Changing a minibinder against a Roadblock/LAMTOR2 domain

The binder covers an exposed β-strand of its target, the hydrophobic sheet face beside it and the surrounding loops. The target is a Roadblock/LAMTOR2 domain-containing protein from unclassified Deltaproteobacteria, and the binder has 78 residues.

Target sequence: MDQETLRQVHNILHSIVRQGMGRVGFMLNQNGRLIAHVGSSPSFHPQARFSEMTEGEEGENVYMSGIEDRYIVGVVFGELVTMETVRDAVEAARPQLTQVLSPYLPR

Starting binder: MKKSVLELFRELMQKHSDVILRAMRTPLIVRRSDIDESVIERAKKILEEGSGGYSDKKVARIFAVIFFFFSLFFSEEQ

Folding the sequences together gives this model.
Amino acid sequence: MDQETLRQVHNILHSIVRQGMGRVGFMLNQNGRLIAHVGSSPSFHPQARFSEMTEGEEGENVYMSGIEDRYIVGVVFGELVTMETVRDAVEAARPQLTQVLSPYLPR
Amino acid sequence: MKKSVLELFRELMQKHSDVILRAMRTPLIVRRSDIDESVIERAKKILEEGSGGYSDKKVARIFAVIFFFFSLFFSEEQ
């Protein structure tokens, strides 16, 4: 994937996180590889472990949605944010994401 | 342990990406309360025996739990 496409995807993820009140925005390709991300959270740091993530003061949720059976866009958000807020942000950005990714999508 | 979990995740996606992506045609939400430690063993069974008995959404949920709650996100950045 070329650098300009990745820059545009990164910018759209930032907008999704801002509009959805999320902590992390990310995108995976069809092989499950992380191709872009913005933000950080307690569950998403280098030293996080499964046992540590199942305990704690504040839980995190992950919203994931597929793009044209080729990519997965996701948002990590805290317990005070509604799923509907995140969904609305992702759906508002979906046309832009699809357009930017169109050279890499099946027809 | 990280290498083993990462290899499990990559193999799951390699073999079941179409199931997972098909499930993601509708949004998937993983809540902290959905996490349990048996998810690794369930993933191993899917790889050994196939996804029989699991809906597409259950397979996708196992994938999501492993990726995000075992910190594989940062393992990809080496």

Nothing here is measured in a laboratory: structures and outcomes alike are computed. The binder's strand pairs with the target's at Val62 and Met64, while its first and third helices rest on the target nearby. Each mutant is made from the current lead, initially the starting design. All changes are to the binder.

Mutant 1. Phe67→Ser/Phe68→Ile/Phe69→Trp alters third-helix residues that rest on target Leu28, rest on target Val62 and graze target Phe50, respectively. This variant should bind less tightly than the current lead. Ile68 still meets Val62, but Ser67 only brushes target Met64 and Trp69 finds no lasting partner. Lost hydrophobic cover is a likely cause.

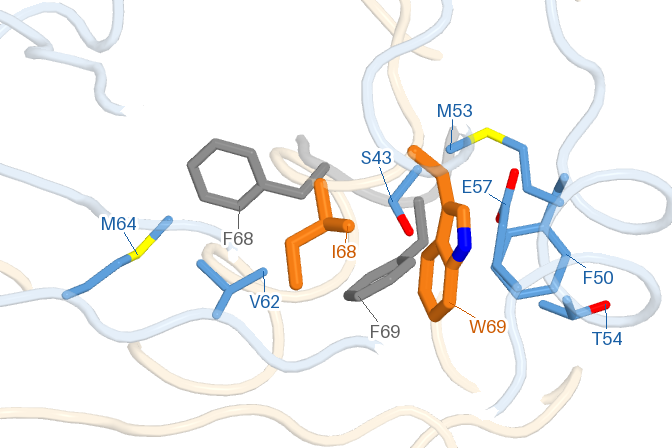
Phe68→Ile and Phe69→Trp near target Phe50, Val62 and Met64, with old side chains gray, new ones orange and target residues blue. Here and below, any dashes link polar atoms that lie close in one sampled model; the description keeps to bonds found in a majority of the models.

Mutant 2. Arg32→Thr/Phe69→Ile/Phe70→Met replaces a loop arginine lying against target Thr54 and Gly59, and two largely unengaged phenylalanines. The set is predicted to underperform the current lead. Thr32 hydrogen-bonds to target Ser43 and Glu60, but the binder shifts and its Arg31 leaves target Asn61. The new bonds may not repay that rearrangement.

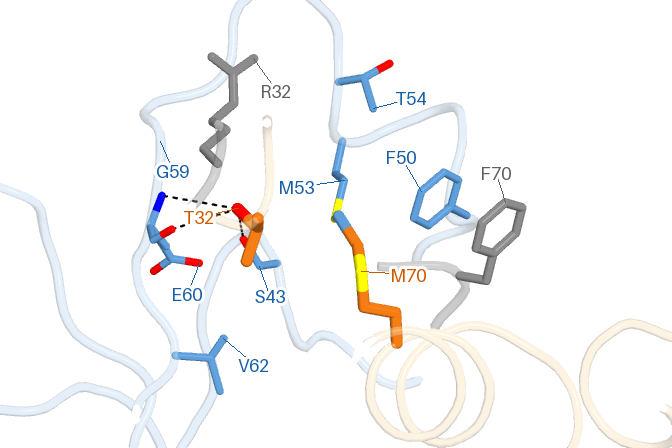
Arg32→Thr and Phe70→Met, with target Ser43, Thr54, Gly59 and Glu60.

Mutant 3. Phe69→Tyr/Phe73→Tyr adds hydroxyls to two third-helix rings, the first grazing target Phe50 and the second free. The mutant is modelled as an equally effective binder, and is not kept. Tyr73 reaches Phe50, while binder Phe63 leaves target Ile72, so gains and losses may cancel.

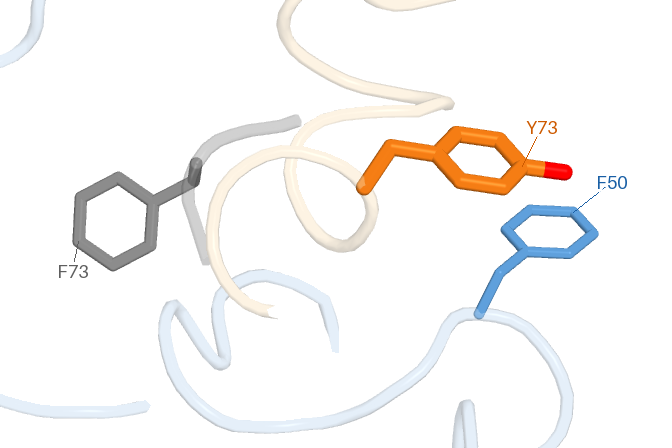
Phe73→Tyr beside target Phe50, with the old binder laid onto the new pose.

Mutant 4. Met24→Phe/Arg31→His/Phe69→Asn changes a first-helix residue touching target Met64 and Ile72, a strand residue against target Asn61, and the ring grazing Phe50. It should bind less tightly than the current lead. Phe24 keeps the old contacts and His31 hydrogen-bonds to Asn61, although binder Ala64 loses target Met64. The contacts offer no clear explanation.

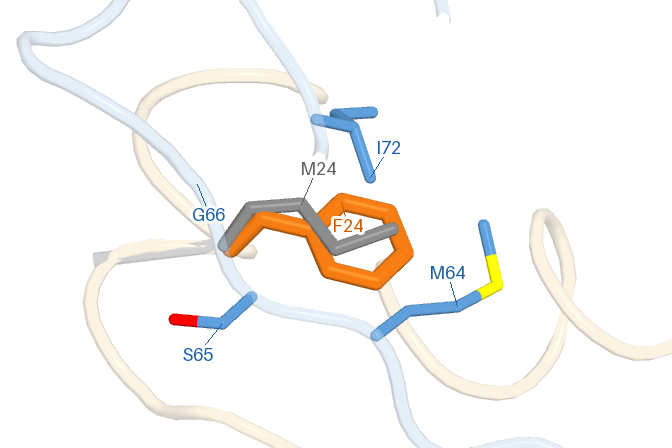
Met24→Phe among target Met64, Gly66 and Ile72.

Mutant 5. Phe9→Tyr/Ile29→Val involves a first-helix ring on target Gly32 and a strand residue on target Tyr63 and Met83. The pair is predicted to outperform the current lead, and replaces it. Tyr9 adds a hydrogen bond to the Gly32 backbone, while the smaller Val29 keeps both partners. A hydroxyl that adds a bond without sacrificing packing plausibly helps, though neither change is tested alone.

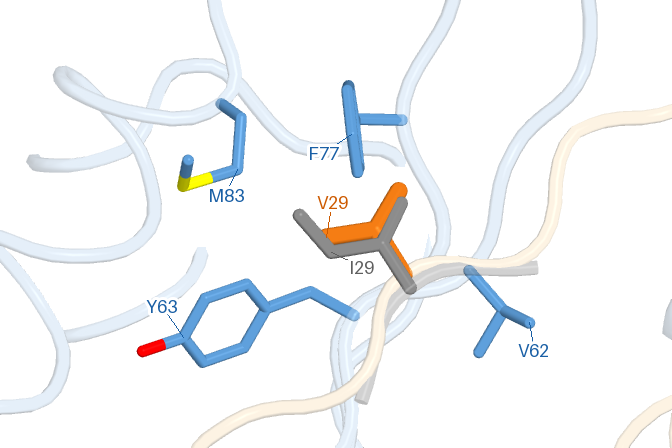
Ile29→Val beside target Tyr63, Phe77 and Met83.

Mutant 6. Leu28→Met/Ala64→His/Glu77→Asp alters a strand residue backbone-paired with target Met64, a third-helix alanine against that same methionine, and a tail residue skimming target Arg33. The mutant is expected to be a much weaker binder. It cannot be placed reliably on the target, so its contacts are unknown. Histidine may crowd the alanine's space, or methionine may unsettle the strand.

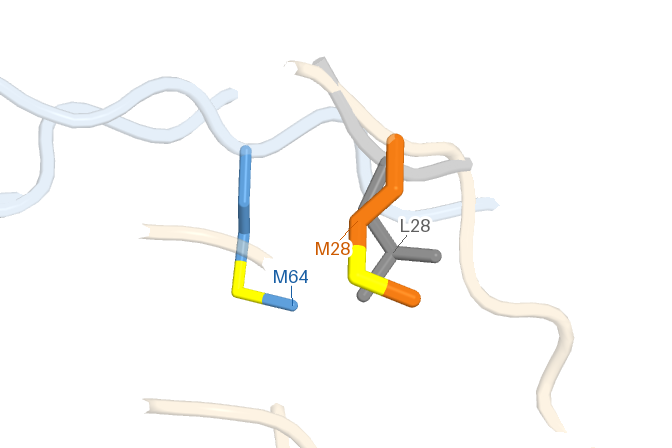
Leu28→Met next to target Met64.

Mutant 7. Arg25→Tyr/Phe68→Leu/Glu77→Leu replaces the arginine salt-bridged to target Asp69, the ring on target Ser43, Glu60 and Val62, and the same tail glutamate. This variant should bind far less tightly than the current lead. No dependable complex emerges. Tyrosine cannot form the salt bridge and leucine covers less surface than phenylalanine, so either could contribute.

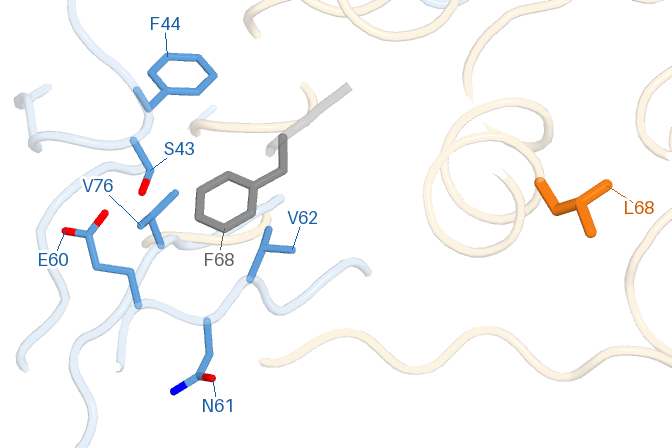
Phe68→Leu near target Ser43, Glu60 and Val62, with the variant laid onto the earlier design's pose.

Mutant 8. Ser17→Phe/Leu28→Met enlarges a first-helix serine that brushes target Gln30 and revisits the strand residue paired with target Met64. The pair is predicted to underperform the current lead by a wide margin, again with no trustworthy placement. Binder Met28 is shared with mutant 6, which makes it a suspect, but the bulky Phe17 could also be responsible.

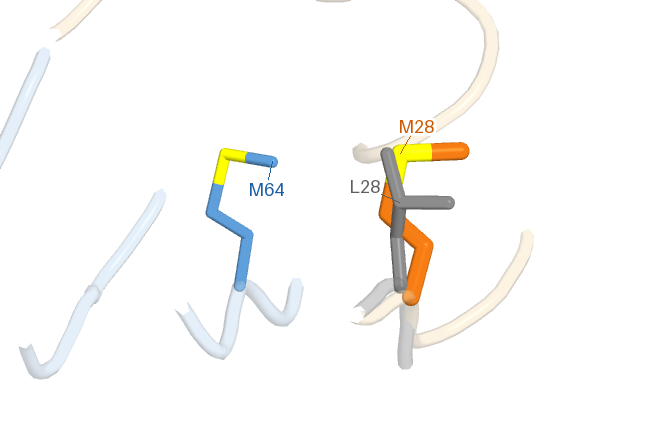
Leu28→Met beside target Met64.

Mutant 9. Leu21→Phe/Leu28→Ile/Ser71→Met changes a first-helix leucine on target Gln30, Asp69 and Ile72, the same strand residue, and a third-helix serine bonded to the backbone of target Ser43. The mutant is modelled as a stronger binder and becomes the current lead. Phe21 extends its reach to target Arg70 and Tyr71, Ile28 preserves the pairing, and Met71 has no stable partner. The broader ring probably fills its site better, and β-branched isoleucine generally suits strands, but their shares cannot be separated.

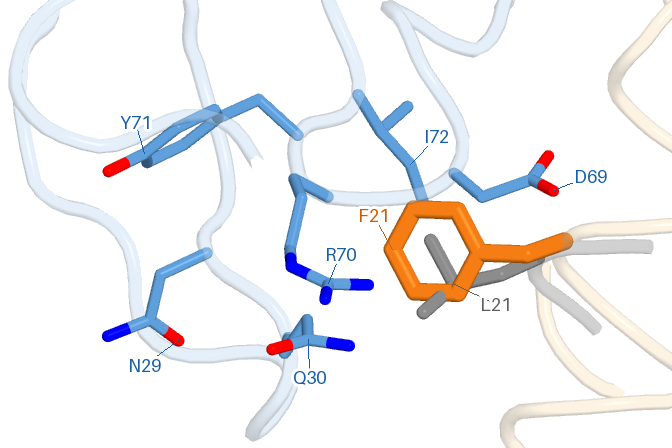
Leu21→Phe against target Gln30, Asp69, Arg70, Tyr71 and Ile72.

Mutant 10. Met24→Leu/Arg32→Glu/Phe70→Leu alters the residue on target Met64 and Ile72, the loop residue backbone-paired with target Glu60, and an unengaged ring. This variant should bind more tightly than the current lead, and all its changes are carried forward. Leu24 keeps its contacts, while Glu32 rests on target Gly59 and adds a side-chain bond to the Glu60 backbone. Binder Val29 gains target Phe77, and binder Phe63 gains target Met64 and Ile72. Thr32 made a similar bond in mutant 2, so the fuller packing may matter as much as the bond.

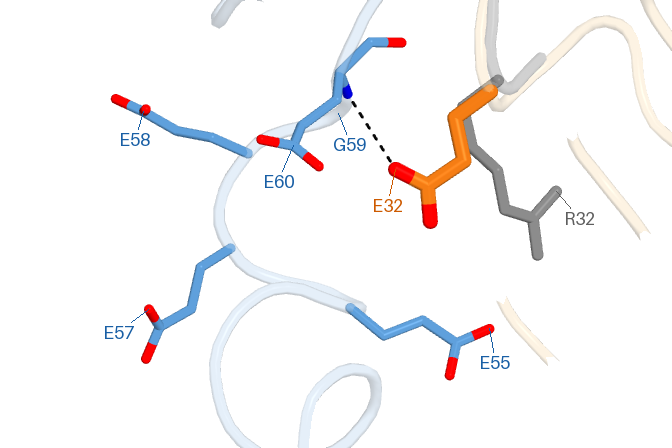
Arg32→Glu beside target Glu58, Gly59 and Glu60.

Mutant 11. Ala64→Asn/Phe68→Leu changes the alanine on target Met64 and the ring spanning target Glu60, Asn61 and Val62. The pair is predicted to underperform the current lead. Asn64 still touches the methionine, but Leu68 retains only Val62, and binder Phe63 loses target Leu28, Met64 and Ile72. The third helix seems to sit less well on the hydrophobic sheet.

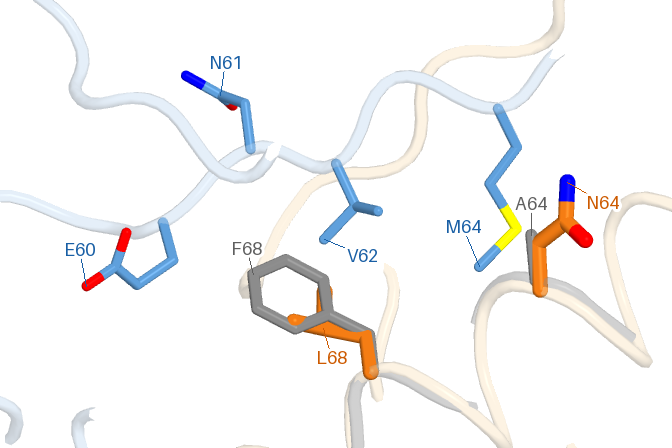
Phe68→Leu and Ala64→Asn over target Glu60, Asn61, Val62 and Met64.

Mutant 12. Leu72→Arg/Phe74→Pro changes two residues around the end of the third helix, neither in lasting contact with the target. The mutant is modelled as an equally effective binder, so the lead stays. Arg72 meets target Ser43 and Glu58, and Pro74 meets target His45. Such peripheral contacts apparently add little.

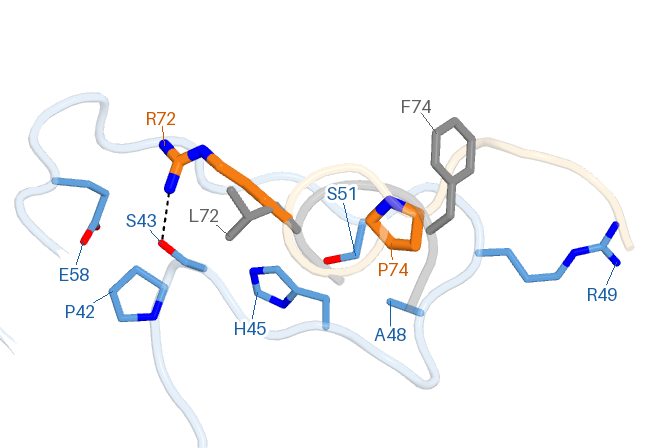
Leu72→Arg and Phe74→Pro near target Ser43, His45 and Glu58.

Mutant 13. Met13→Gln/Glu76→Thr replaces a first-helix methionine lying on target Gln30, Asn31 and Gly32, and a free tail residue. This variant should bind less tightly than the current lead. Gln13 keeps those neighbours and bonds to the Gln30 backbone, Thr76 stays free, and binder Phe63 loses target Met64. Burying a polar amide may cost more than its bond returns.

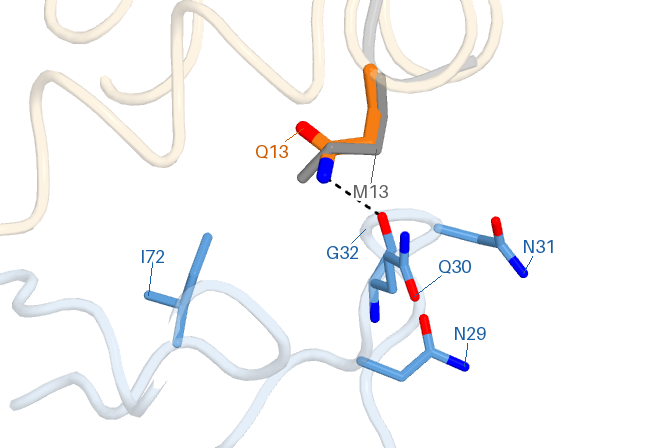
Met13→Gln against target Gln30, Asn31 and Gly32.

Mutant 14. Asp36→Ser/Leu72→Arg/Phe74→Pro combines the pair from mutant 12 with a change in a loop, all at positions without steady target contact. The set is predicted to match the current lead and is not kept. Ser36 stays free, Arg72 forms a backbone bond with target Ser43, and Pro74 touches target His45 and Ala48. Shifting partners suggest that this end is loosely held.

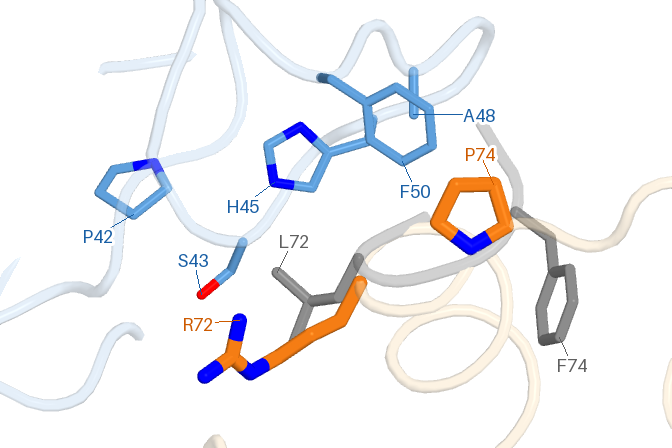
Leu72→Arg and Phe74→Pro with target Ser43, His45 and Ala48.

Mutant 15. Gln14→Arg/Leu72→Arg/Phe74→Pro joins the same pair to a first-helix change, also at an unengaged position. The mutant is expected to be about as good a binder, leaving the lead unchanged. Arg14 finds no partner, Arg72 hydrogen-bonds to target Ser43, and Pro74 meets target His45. Contacts along this rim again seem dispensable.

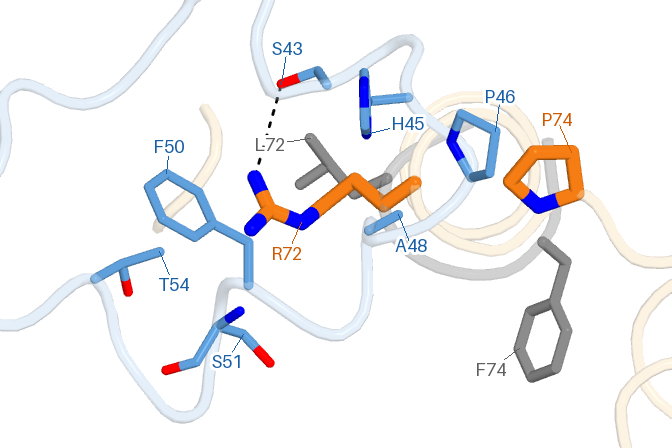
Leu72→Arg and Phe74→Pro near target Ser43, His45 and Pro46.

Mutant 16. Glu32→Asp/Phe67→Leu shrinks the loop residue bonded to target Glu60 and the ring on target Phe26, Leu28 and Met64. This variant should bind far less tightly than the current lead. Asp32 keeps its backbone pairing but loses the side-chain bond, Leu67 keeps the same partners, and binder Val29 leaves target Phe77. Shorter reach and thinner packing may both contribute.

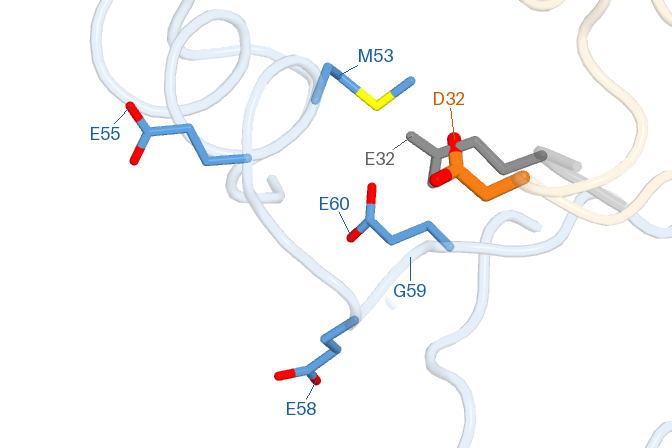
Glu32→Asp beside target Gly59 and Glu60.

The best design is mutant 10, which carries Phe9→Tyr/Leu21→Phe/Met24→Leu/Leu28→Ile/Ile29→Val/Arg32→Glu/Phe70→Leu/Ser71→Met. It is predicted to bind far better than the starting design, with a confidently modelled interface in which Met71 now touches target Val76.

Final binder: MKKSVLELYRELMQKHSDVIFRALRTPIVVRESDIDESVIERAKKILEEGSGGYSDKKVARIFAVIFFFLMLFFSEEQ

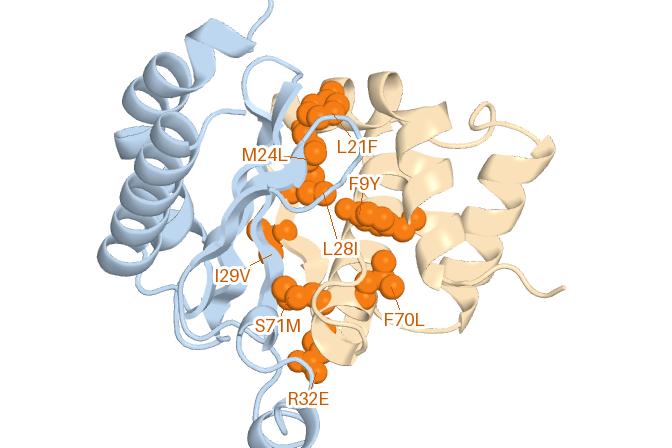
The final complex, with the target pale blue, the binder pale orange and side chains that differ from the start as orange spheres.

The predictions favor a binder that pairs its backbone with target Glu60, Val62 and Met64 and covers the adjoining sheet with hydrophobic side chains. Along the binder's strand, that means β-branched Ile28 and Val29, followed by Glu32, long enough to bond to the target backbone. In its first helix they favor Tyr9 and Met13 on the loop around target Gly32, Phe21 and Leu24 on target Ile72, and Arg25 opposite target Asp69. In its third helix they favor aromatic Phe63, Phe67 and Phe68 around a small Ala64.

Because the changes come in groups, these preferences are inferences. The predictions argue against shrinking the binder's rings at 67 and 68, putting larger polar residues at 64, or using Met28, Gln13 or Asp32. Extra contacts from binder positions 72 to 74 bring no predicted gain, and a new hydrogen bond alone does not assure one.